Substitutions in an antibody Fv against a halobacterial output domain

The target is a halobacterial output domain-containing protein from Natrialbaceae.

Target sequence: MNTLINADDSSTAVTSAITADWDADTENTPVYAIVFAVAEAEGVDPVDLPPLYETIDPEALNDLLSSRDDSTVATVEFEYAGYAVTVSGEGTVTVRSDSP

Starting Fv, with VH and VL each numbered sequentially: VH: QVQLQQSGPRLVRPSQTLSLTCAISGDSRDMRFFLWSWIRQSPSRGLEWLGRTQYSSEWNNYYAVSVKSRITVNPDTSRNQFTLQLNSVTPEDTALYYCARIDLILHSPGALEYWGQGTLVTVSS VL: QSALTQPASVSGSPGQSITISCTGTSSDIGGYNYVSWYQQHPDKAPKVLLQDVSYRLSGVSSRFSGSKSGNTASLTISGLQAEDQADYHCSSLDDDDRLVFGGGTKLTVL

The predicted pose of the binder on its target:
Amino acid sequence: MNTLINADDSSTAVTSAITADWDADTENTPVYAIVFAVAEAEGVDPVDLPPLYETIDPEALNDLLSSRDDSTVATVEFEYAGYAVTVSGEGTVTVRSDSP
Amino acid sequence: QVQLQQSGPRLVRPSQTLSLTCAISGDSRDMRFFLWSWIRQSPSRGLEWLGRTQYSSEWNNYYAVSVKSRITVNPDTSRNQFTLQLNSVTPEDTALYYCARIDLILHSPGALEYWGQGTLVTVSS
Amino acid sequence: QSALTQPASVSGSPGQSITISCTGTSSDIGGYNYVSWYQQHPDKAPKVLLQDVSYRLSGVSSRFSGSKSGNTASLTISGLQAEDQADYHCSSLDDDDRLVFGGGTKLTVL
Repeated sequence: MNTLINADDSSTAVTSAITADWDADTENTPVYAIVFAVAEAEGVDPVDLPPLYETIDPEALNDLLSSRDDSTVATVEFEYAGYAVTVSGEGTVTVRSDSP
Repeated sequence: QVQLQQSGPRLVRPSQTLSLTCAISGDSRDMRFFLWSWIRQSPSRGLEWLGRTQYSSEWNNYYAVSVKSRITVNPDTSRNQFTLQLNSVTPEDTALYYCARIDLILHSPGALEYWGQGTLVTVSS
Repeated sequence: QSALTQPASVSGSPGQSITISCTGTSSDIGGYNYVSWYQQHPDKAPKVLLQDVSYRLSGVSSRFSGSKSGNTASLTISGLQAEDQADYHCSSLDDDDRLVFGGGTKLTVL
């Protein structure tokens, strides 16, 4: 059974998402993965973004996501530079536009 | 583990050019992600910021008014280093010279996070 | 002569709190929040403690805190310890995005 795409759907906004990986044991920490993913979404150099510390404590974020606790799965969500950021303890960063 | 290793002459004659190099080790990230400064320290003037280079679309330089006619700060990305040139030195340029940086991705430009070991430069005949 | 004014020296006993002031103008400390504080032990490079008035950098003890009122920023060290004996410097960006330092304060731990 084939599903037809209805061309008259007028309510859908295109939400772009950027996905990146992080690894606490390298220079590709959660904080750098976040900033680079947001810079990619915005189409700018990372240095042209607001510094991350103005939004969230970078050291605390790295420490939270780098801890191992088999009873806890860490996922952090916040806004940065106008983007919705989701960071998982499993090594994934997702960046979504807040503005359709 | 990041180290800013300074090198250059420790004795310079009046009217010559003081040239110092700051080489970065223990960090493979692009130099464009950082702000790179030169600072000097003397008993009579304390800490004195001299100038910096930082990237925004291109390398941009900012210099202290007191030295802006004589100073050049240059990045050398191929060697992971940056340099100071201070022309027409006098004995009043005798000081302990530091290089320093801060990560512009994580921090504001108002602070200097990592500093070199310092190079004492004497300007004397 | 520096653009920012600090006391030449302060002293305190172990366990006490002390405050070091840094006074500028409306063109630097008064107009912006780019105040930083550095600790410098003898024969060592300065080490940044705080940026943006009150933000502690990684590895800096919570005994160090910063504040600002008008043209004056303050560094407070609580629970004073012998290893806190050092020179302390403040800095700020100014209207022209230039960095200016204070004259430095020698802290003596009695």

Every structure and outcome here is a computed view of the interface, not a laboratory measurement.

The binder bearing VH S108Y is predicted to hold the target about as well as the starting Fv, our parent sequence. In CDR-H3, Ser108 rests against target Tyr53, whereas the larger tyrosine only grazes target Pro51 and Tyr53. VH Ile105 also loses its packing on target Pro46. The extra bulk brings no gain and is not kept.

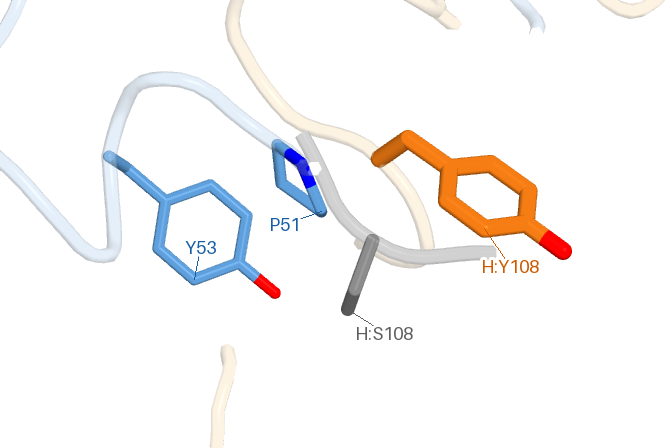
VH S108Y near target Pro51 and Tyr53, with the old side chain gray, the new one orange and target residues blue. Only one of the repeated predictions is pictured each time, with dashes for its possible hydrogen bonds; the text counts only contacts that most of the models share.

The VH L106D mutant, built from the same parent, is predicted to be a far weaker binder. Leu106 of CDR-H3 packs against target Val31 and Tyr32, but the mutant cannot be placed reliably. Burying a charge against this largely nonpolar patch is probably costly, and leucine stays.

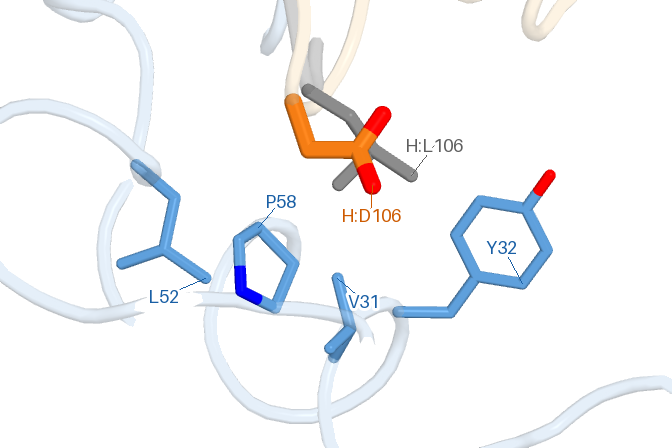
VH L106D with target Val31, Tyr32, Leu52 and Pro58.

VL Y55K leaves predicted binding essentially unchanged. Tyr55 of CDR-L2 lies against target Tyr53 and hydrogen-bonds to target Asp57. Lysine trades these contacts for a salt bridge to Asp57, while VH Ile105 loses contact with target Pro46. The exchange appears roughly even, and the parent is retained.

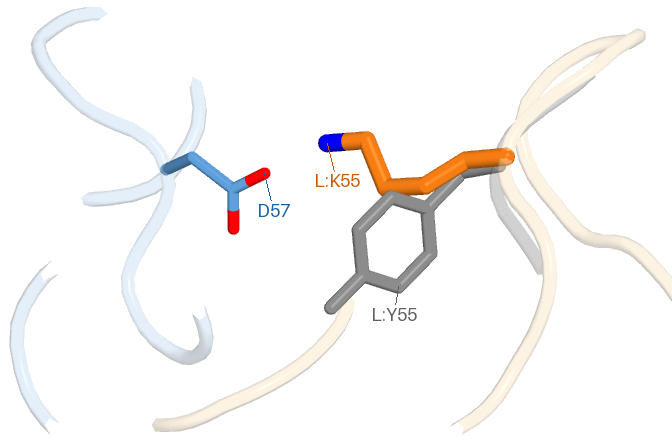
VL Y55K beside target Asp57, with the parent laid onto the mutant's pose.

Modelling suggests that VH Y55M loosens binding. This CDR-H2 tyrosine only brushes target Asp45 and Val47, yet methionine leaves the binder's position uncertain. Such light contacts do not explain the loss, although the ring may support the loop's shape. Tyrosine stays.

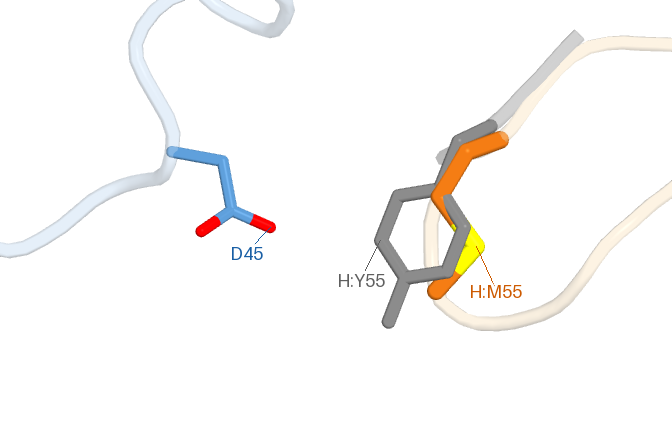
VH Y55M near target Asp45, with the mutant laid onto the parent's pose.

Of the parent sequence and the VH S56K mutant, neither is the clearly better predicted binder. Ser56 of CDR-H2 hydrogen-bonds to target Asp48, which lysine merely skims despite its opposite charge. That hydrogen bond seems dispensable, but the substitution adds nothing and is dropped.

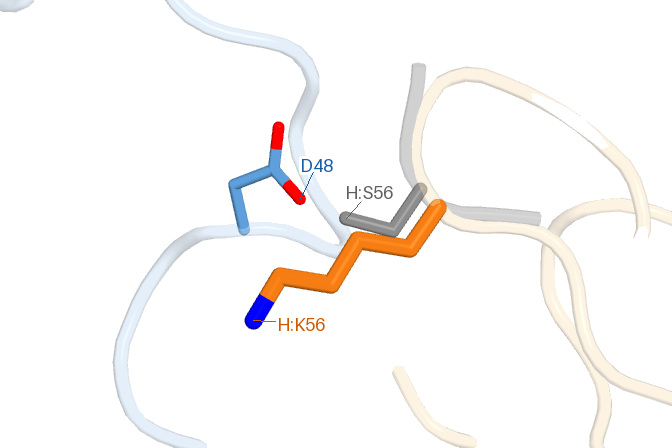
VH S56K beside target Asp48.

VL D52T is expected to make the Fv less potent at binding. Asp52 of CDR-L2 both packs against and hydrogen-bonds to target Tyr53, and the mutant has no dependable pose. Threonine may lack the reach or charge to partner that tyrosine, so aspartate remains.

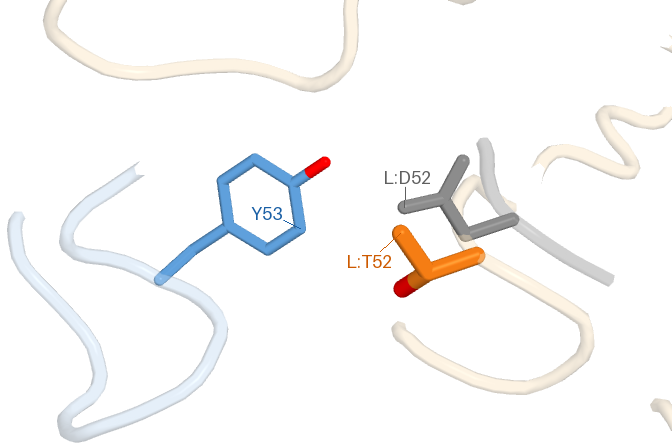
VL D52T beside target Tyr53.

The binder bearing VH R32M is predicted to stick about as well as the parent sequence. Arg32 of CDR-H1 makes glancing contact with target Asp45 and Val47, and methionine only with Val47. Neither side chain seems to contribute much, and the parent stands.

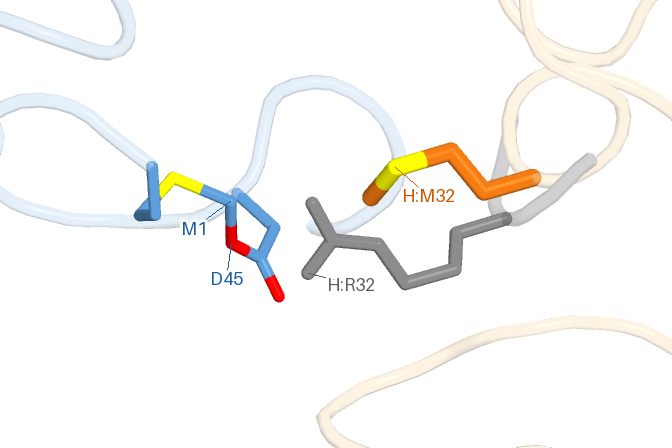
VH R32M with target Met1 and Asp45.

The VH L106W mutant is computed to be a far weaker binder than its parent and is discarded. Leucine's fit against target Val31 and Tyr32 gives way to a complex with no well-defined arrangement. Tryptophan is hydrophobic too, so size and shape probably matter here alongside polarity.

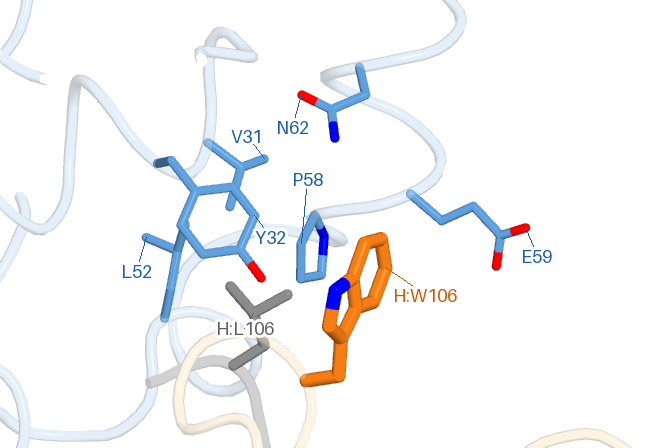
VH L106W with target Val31, Tyr32, Leu52, Pro58, Glu59 and Asn62.

VL L57R greatly strengthens predicted binding. Leu57 of CDR-L2 has no lasting contact with the target, whereas arginine forms a salt bridge with target Glu59. VH Leu106 also gains packing on target Leu52 and a main-chain hydrogen bond with target Tyr53. The charge pair may therefore help seat CDR-H3 as well. This mutant becomes the parent sequence.

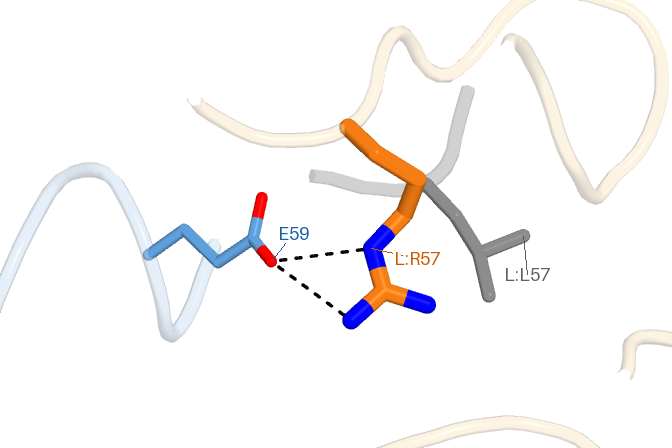
VL L57R beside target Glu59.

The modelled complex suggests that VH I105L tightens binding relative to this new parent. In CDR-H3, Ile105 contacts target Tyr32, Val35, Pro46 and Val47, and its backbone hydrogen-bonds to that of target Leu52. Leucine preserves all this and also reaches target Phe36, though VH Arg29 stops packing on target Glu27. Moving the branch point farther from the backbone apparently suits this hydrophobic surface, and the substitution is carried forward.

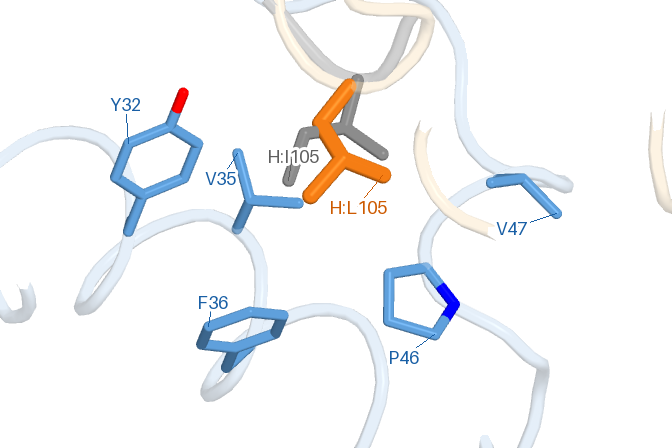
VH I105L with target Tyr32, Val35, Phe36, Pro46 and Val47.

Between the updated parent and its VH H107Y mutant, the better predicted binder is the mutant. His107 of CDR-H3 hardly meets target Pro51 and Tyr53, while tyrosine packs against target Tyr53 and Pro58. Aromatic rings sit well against proline and one another, which plausibly explains the gain. The substitution joins the parent sequence.

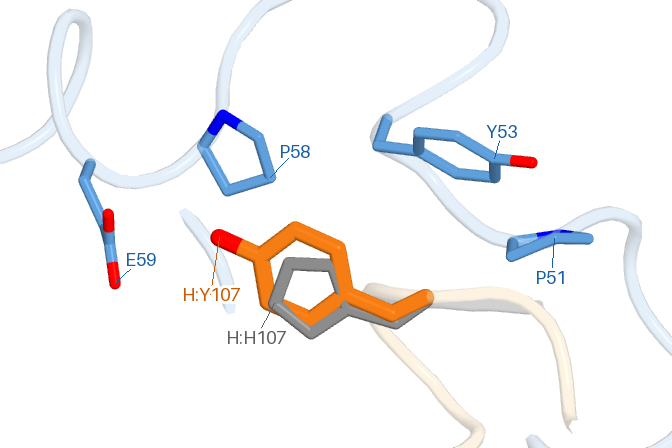
VH H107Y with target Pro51, Tyr53, Pro58 and Glu59.

VH L105Y is expected to make binding much less potent. Tyrosine keeps the backbone bond and the contacts with target Val35, Phe36 and Pro46, but gives up target Tyr32 and Val47. The contacts of VH Ser56 with target Asp48 and VH Ser108 with target Tyr53 also disappear. The ring is probably too bulky to settle as leucine does, and it is rejected.

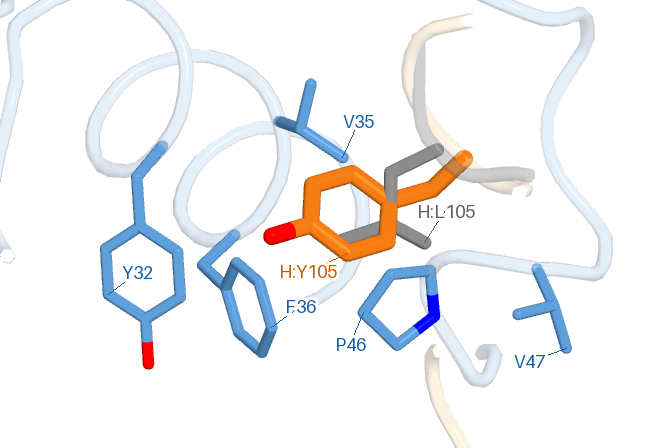
VH L105Y with target Tyr32, Val35, Phe36, Pro46 and Val47.

The binder bearing VH D27P is predicted to bind about as well as the parent sequence. Asp27 of CDR-H1 sits close to the like charge of target Glu27, and proline replaces that repulsion with packing. However, the hydrogen bonds from VH Ser28 to target Glu27 and VH Ser56 to target Asp48 are lost. These effects may cancel, and the parent is kept.

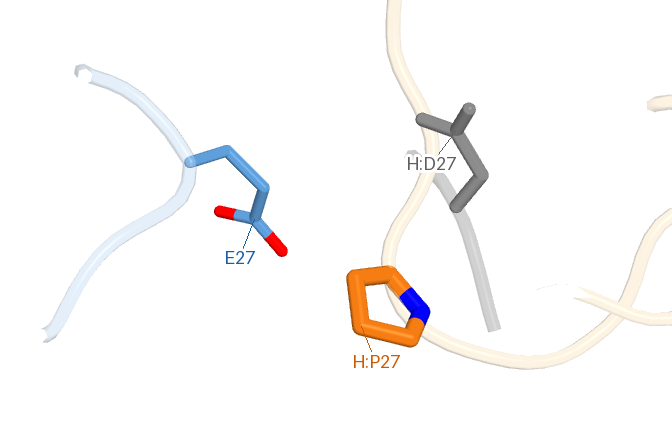
VH D27P beside target Glu27.

Built from the same parent, the VH L106V mutant is predicted to be far weaker. Leu106 now packs against target Val31, Tyr32, Leu52 and Pro58. The shorter valine loses the Leu52 packing, although it adds a backbone hydrogen bond to that residue and VL Tyr55 gains packing on target Asp57. Together with aspartate and tryptophan, this suggests a site closely matched to leucine, which stays.

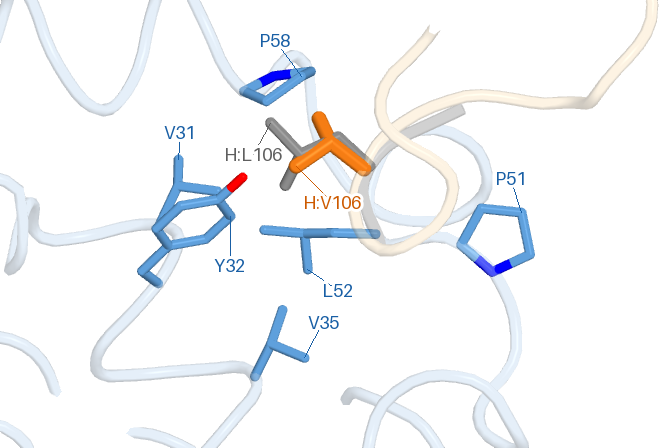
VH L106V with target Val31, Tyr32, Val35, Pro51, Leu52 and Pro58.

VH R29V weakens predicted binding. Arg29 of CDR-H1 lies against target Glu27 and Tyr32, while valine holds no steady contact, probably because it is too short. VH Met31 takes over those partners, VH Phe33 gains target Val47, and VH Glu113 is no longer near the like charge of target Glu59. Against this, VH Ser56 and Ser108 lose their contacts. The substitution is dropped.

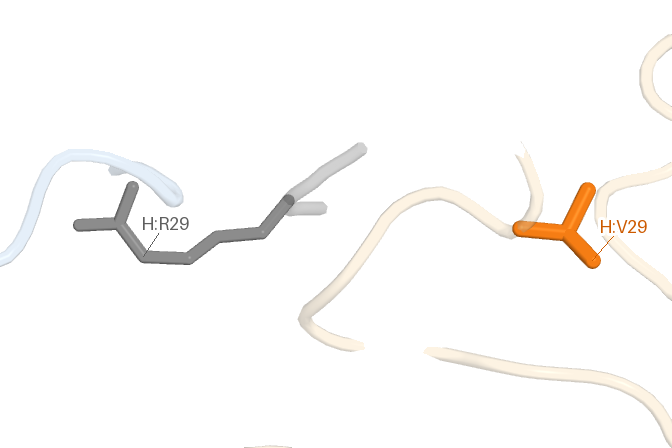
VH R29V with the parent laid onto the mutant's pose and no target residue close enough to draw.

The modelled complex suggests that VL Y55F makes little difference to binding. Phenylalanine still rests on target Tyr53 and, lacking the hydroxyl, packs against target Asp57 instead of hydrogen-bonding to it. VL Ser58 also loses a hydrogen bond to target Glu59. As with lysine, the hydroxyl appears inessential, but the parent remains.

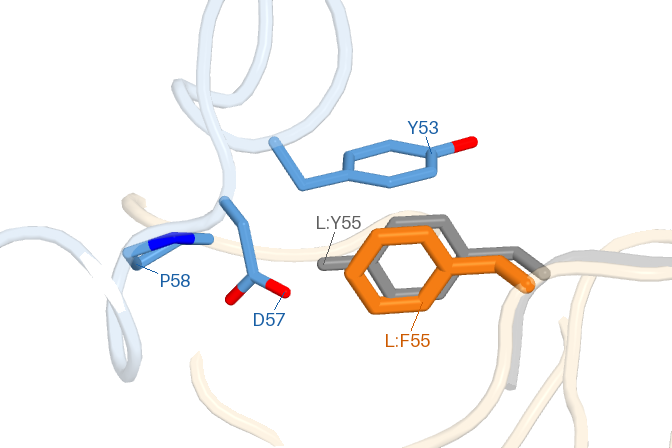
VL Y55F with target Tyr53, Asp57 and Pro58.

Of the parent sequence and the VH R29I mutant, the parent is the better predicted binder and is retained. Like valine, isoleucine abandons target Glu27 and Tyr32. The same changes occur at VH Phe33, Ser56, Ser108 and Glu113, but VH Met31 does not step in. Both results suggest that a β-branched side chain cannot replace arginine's long reach.

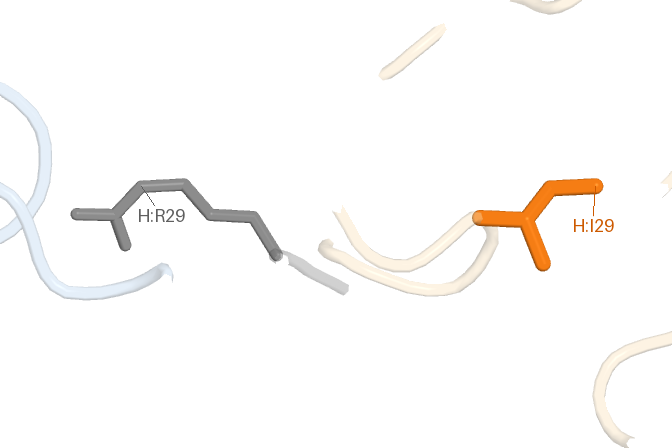
VH R29I with the parent laid onto the mutant's pose and no target residue near enough to show.

The best design combines VL L57R, VH I105L and VH H107Y. Its interface is confidently modelled, and it is predicted to bind far better than the starting Fv.

Final sequence: VH: QVQLQQSGPRLVRPSQTLSLTCAISGDSRDMRFFLWSWIRQSPSRGLEWLGRTQYSSEWNNYYAVSVKSRITVNPDTSRNQFTLQLNSVTPEDTALYYCARIDLLLYSPGALEYWGQGTLVTVSS VL: QSALTQPASVSGSPGQSITISCTGTSSDIGGYNYVSWYQQHPDKAPKVLLQDVSYRRSGVSSRFSGSKSGNTASLTISGLQAEDQADYHCSSLDDDDRLVFGGGTKLTVL

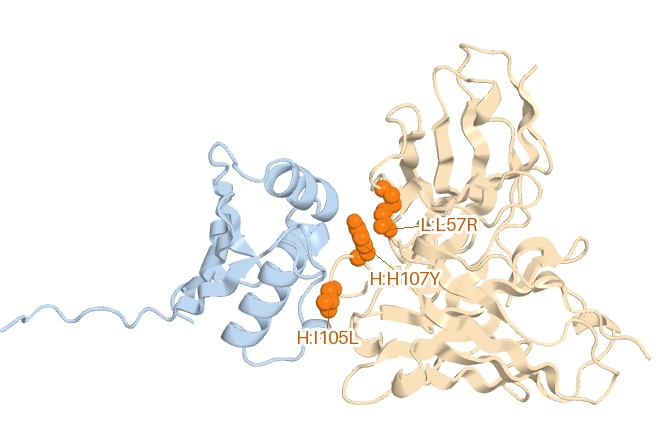
The final complex, with the target pale blue, the binder pale orange and the side chains from VL L57R, VH I105L and VH H107Y as orange spheres.

The predictions favor a closely fitted hydrophobic CDR-H3. Leucine at VH 105 covers target Tyr32, Val35, Phe36, Pro46 and Val47, and leucine at VH 106 meets target Val31, Tyr32, Leu52 and Pro58, while their backbones bond to target Leu52 and Tyr53. Tyrosine at VH 107 extends this core over target Tyr53 and Pro58.

Around the core, they favor arginine at VL 57 opposite target Glu59, aspartate at VL 52 against target Tyr53, a long arginine at VH 29 and tyrosine at VH 55. VH 27, 32, 56 and 108 and VL 55 tolerate the substitutions tried, without clear benefit. The changes the predictions most strongly disfavor are a negative charge, extra bulk or a shorter branched side chain at VH 106, and a large aromatic ring at VH 105.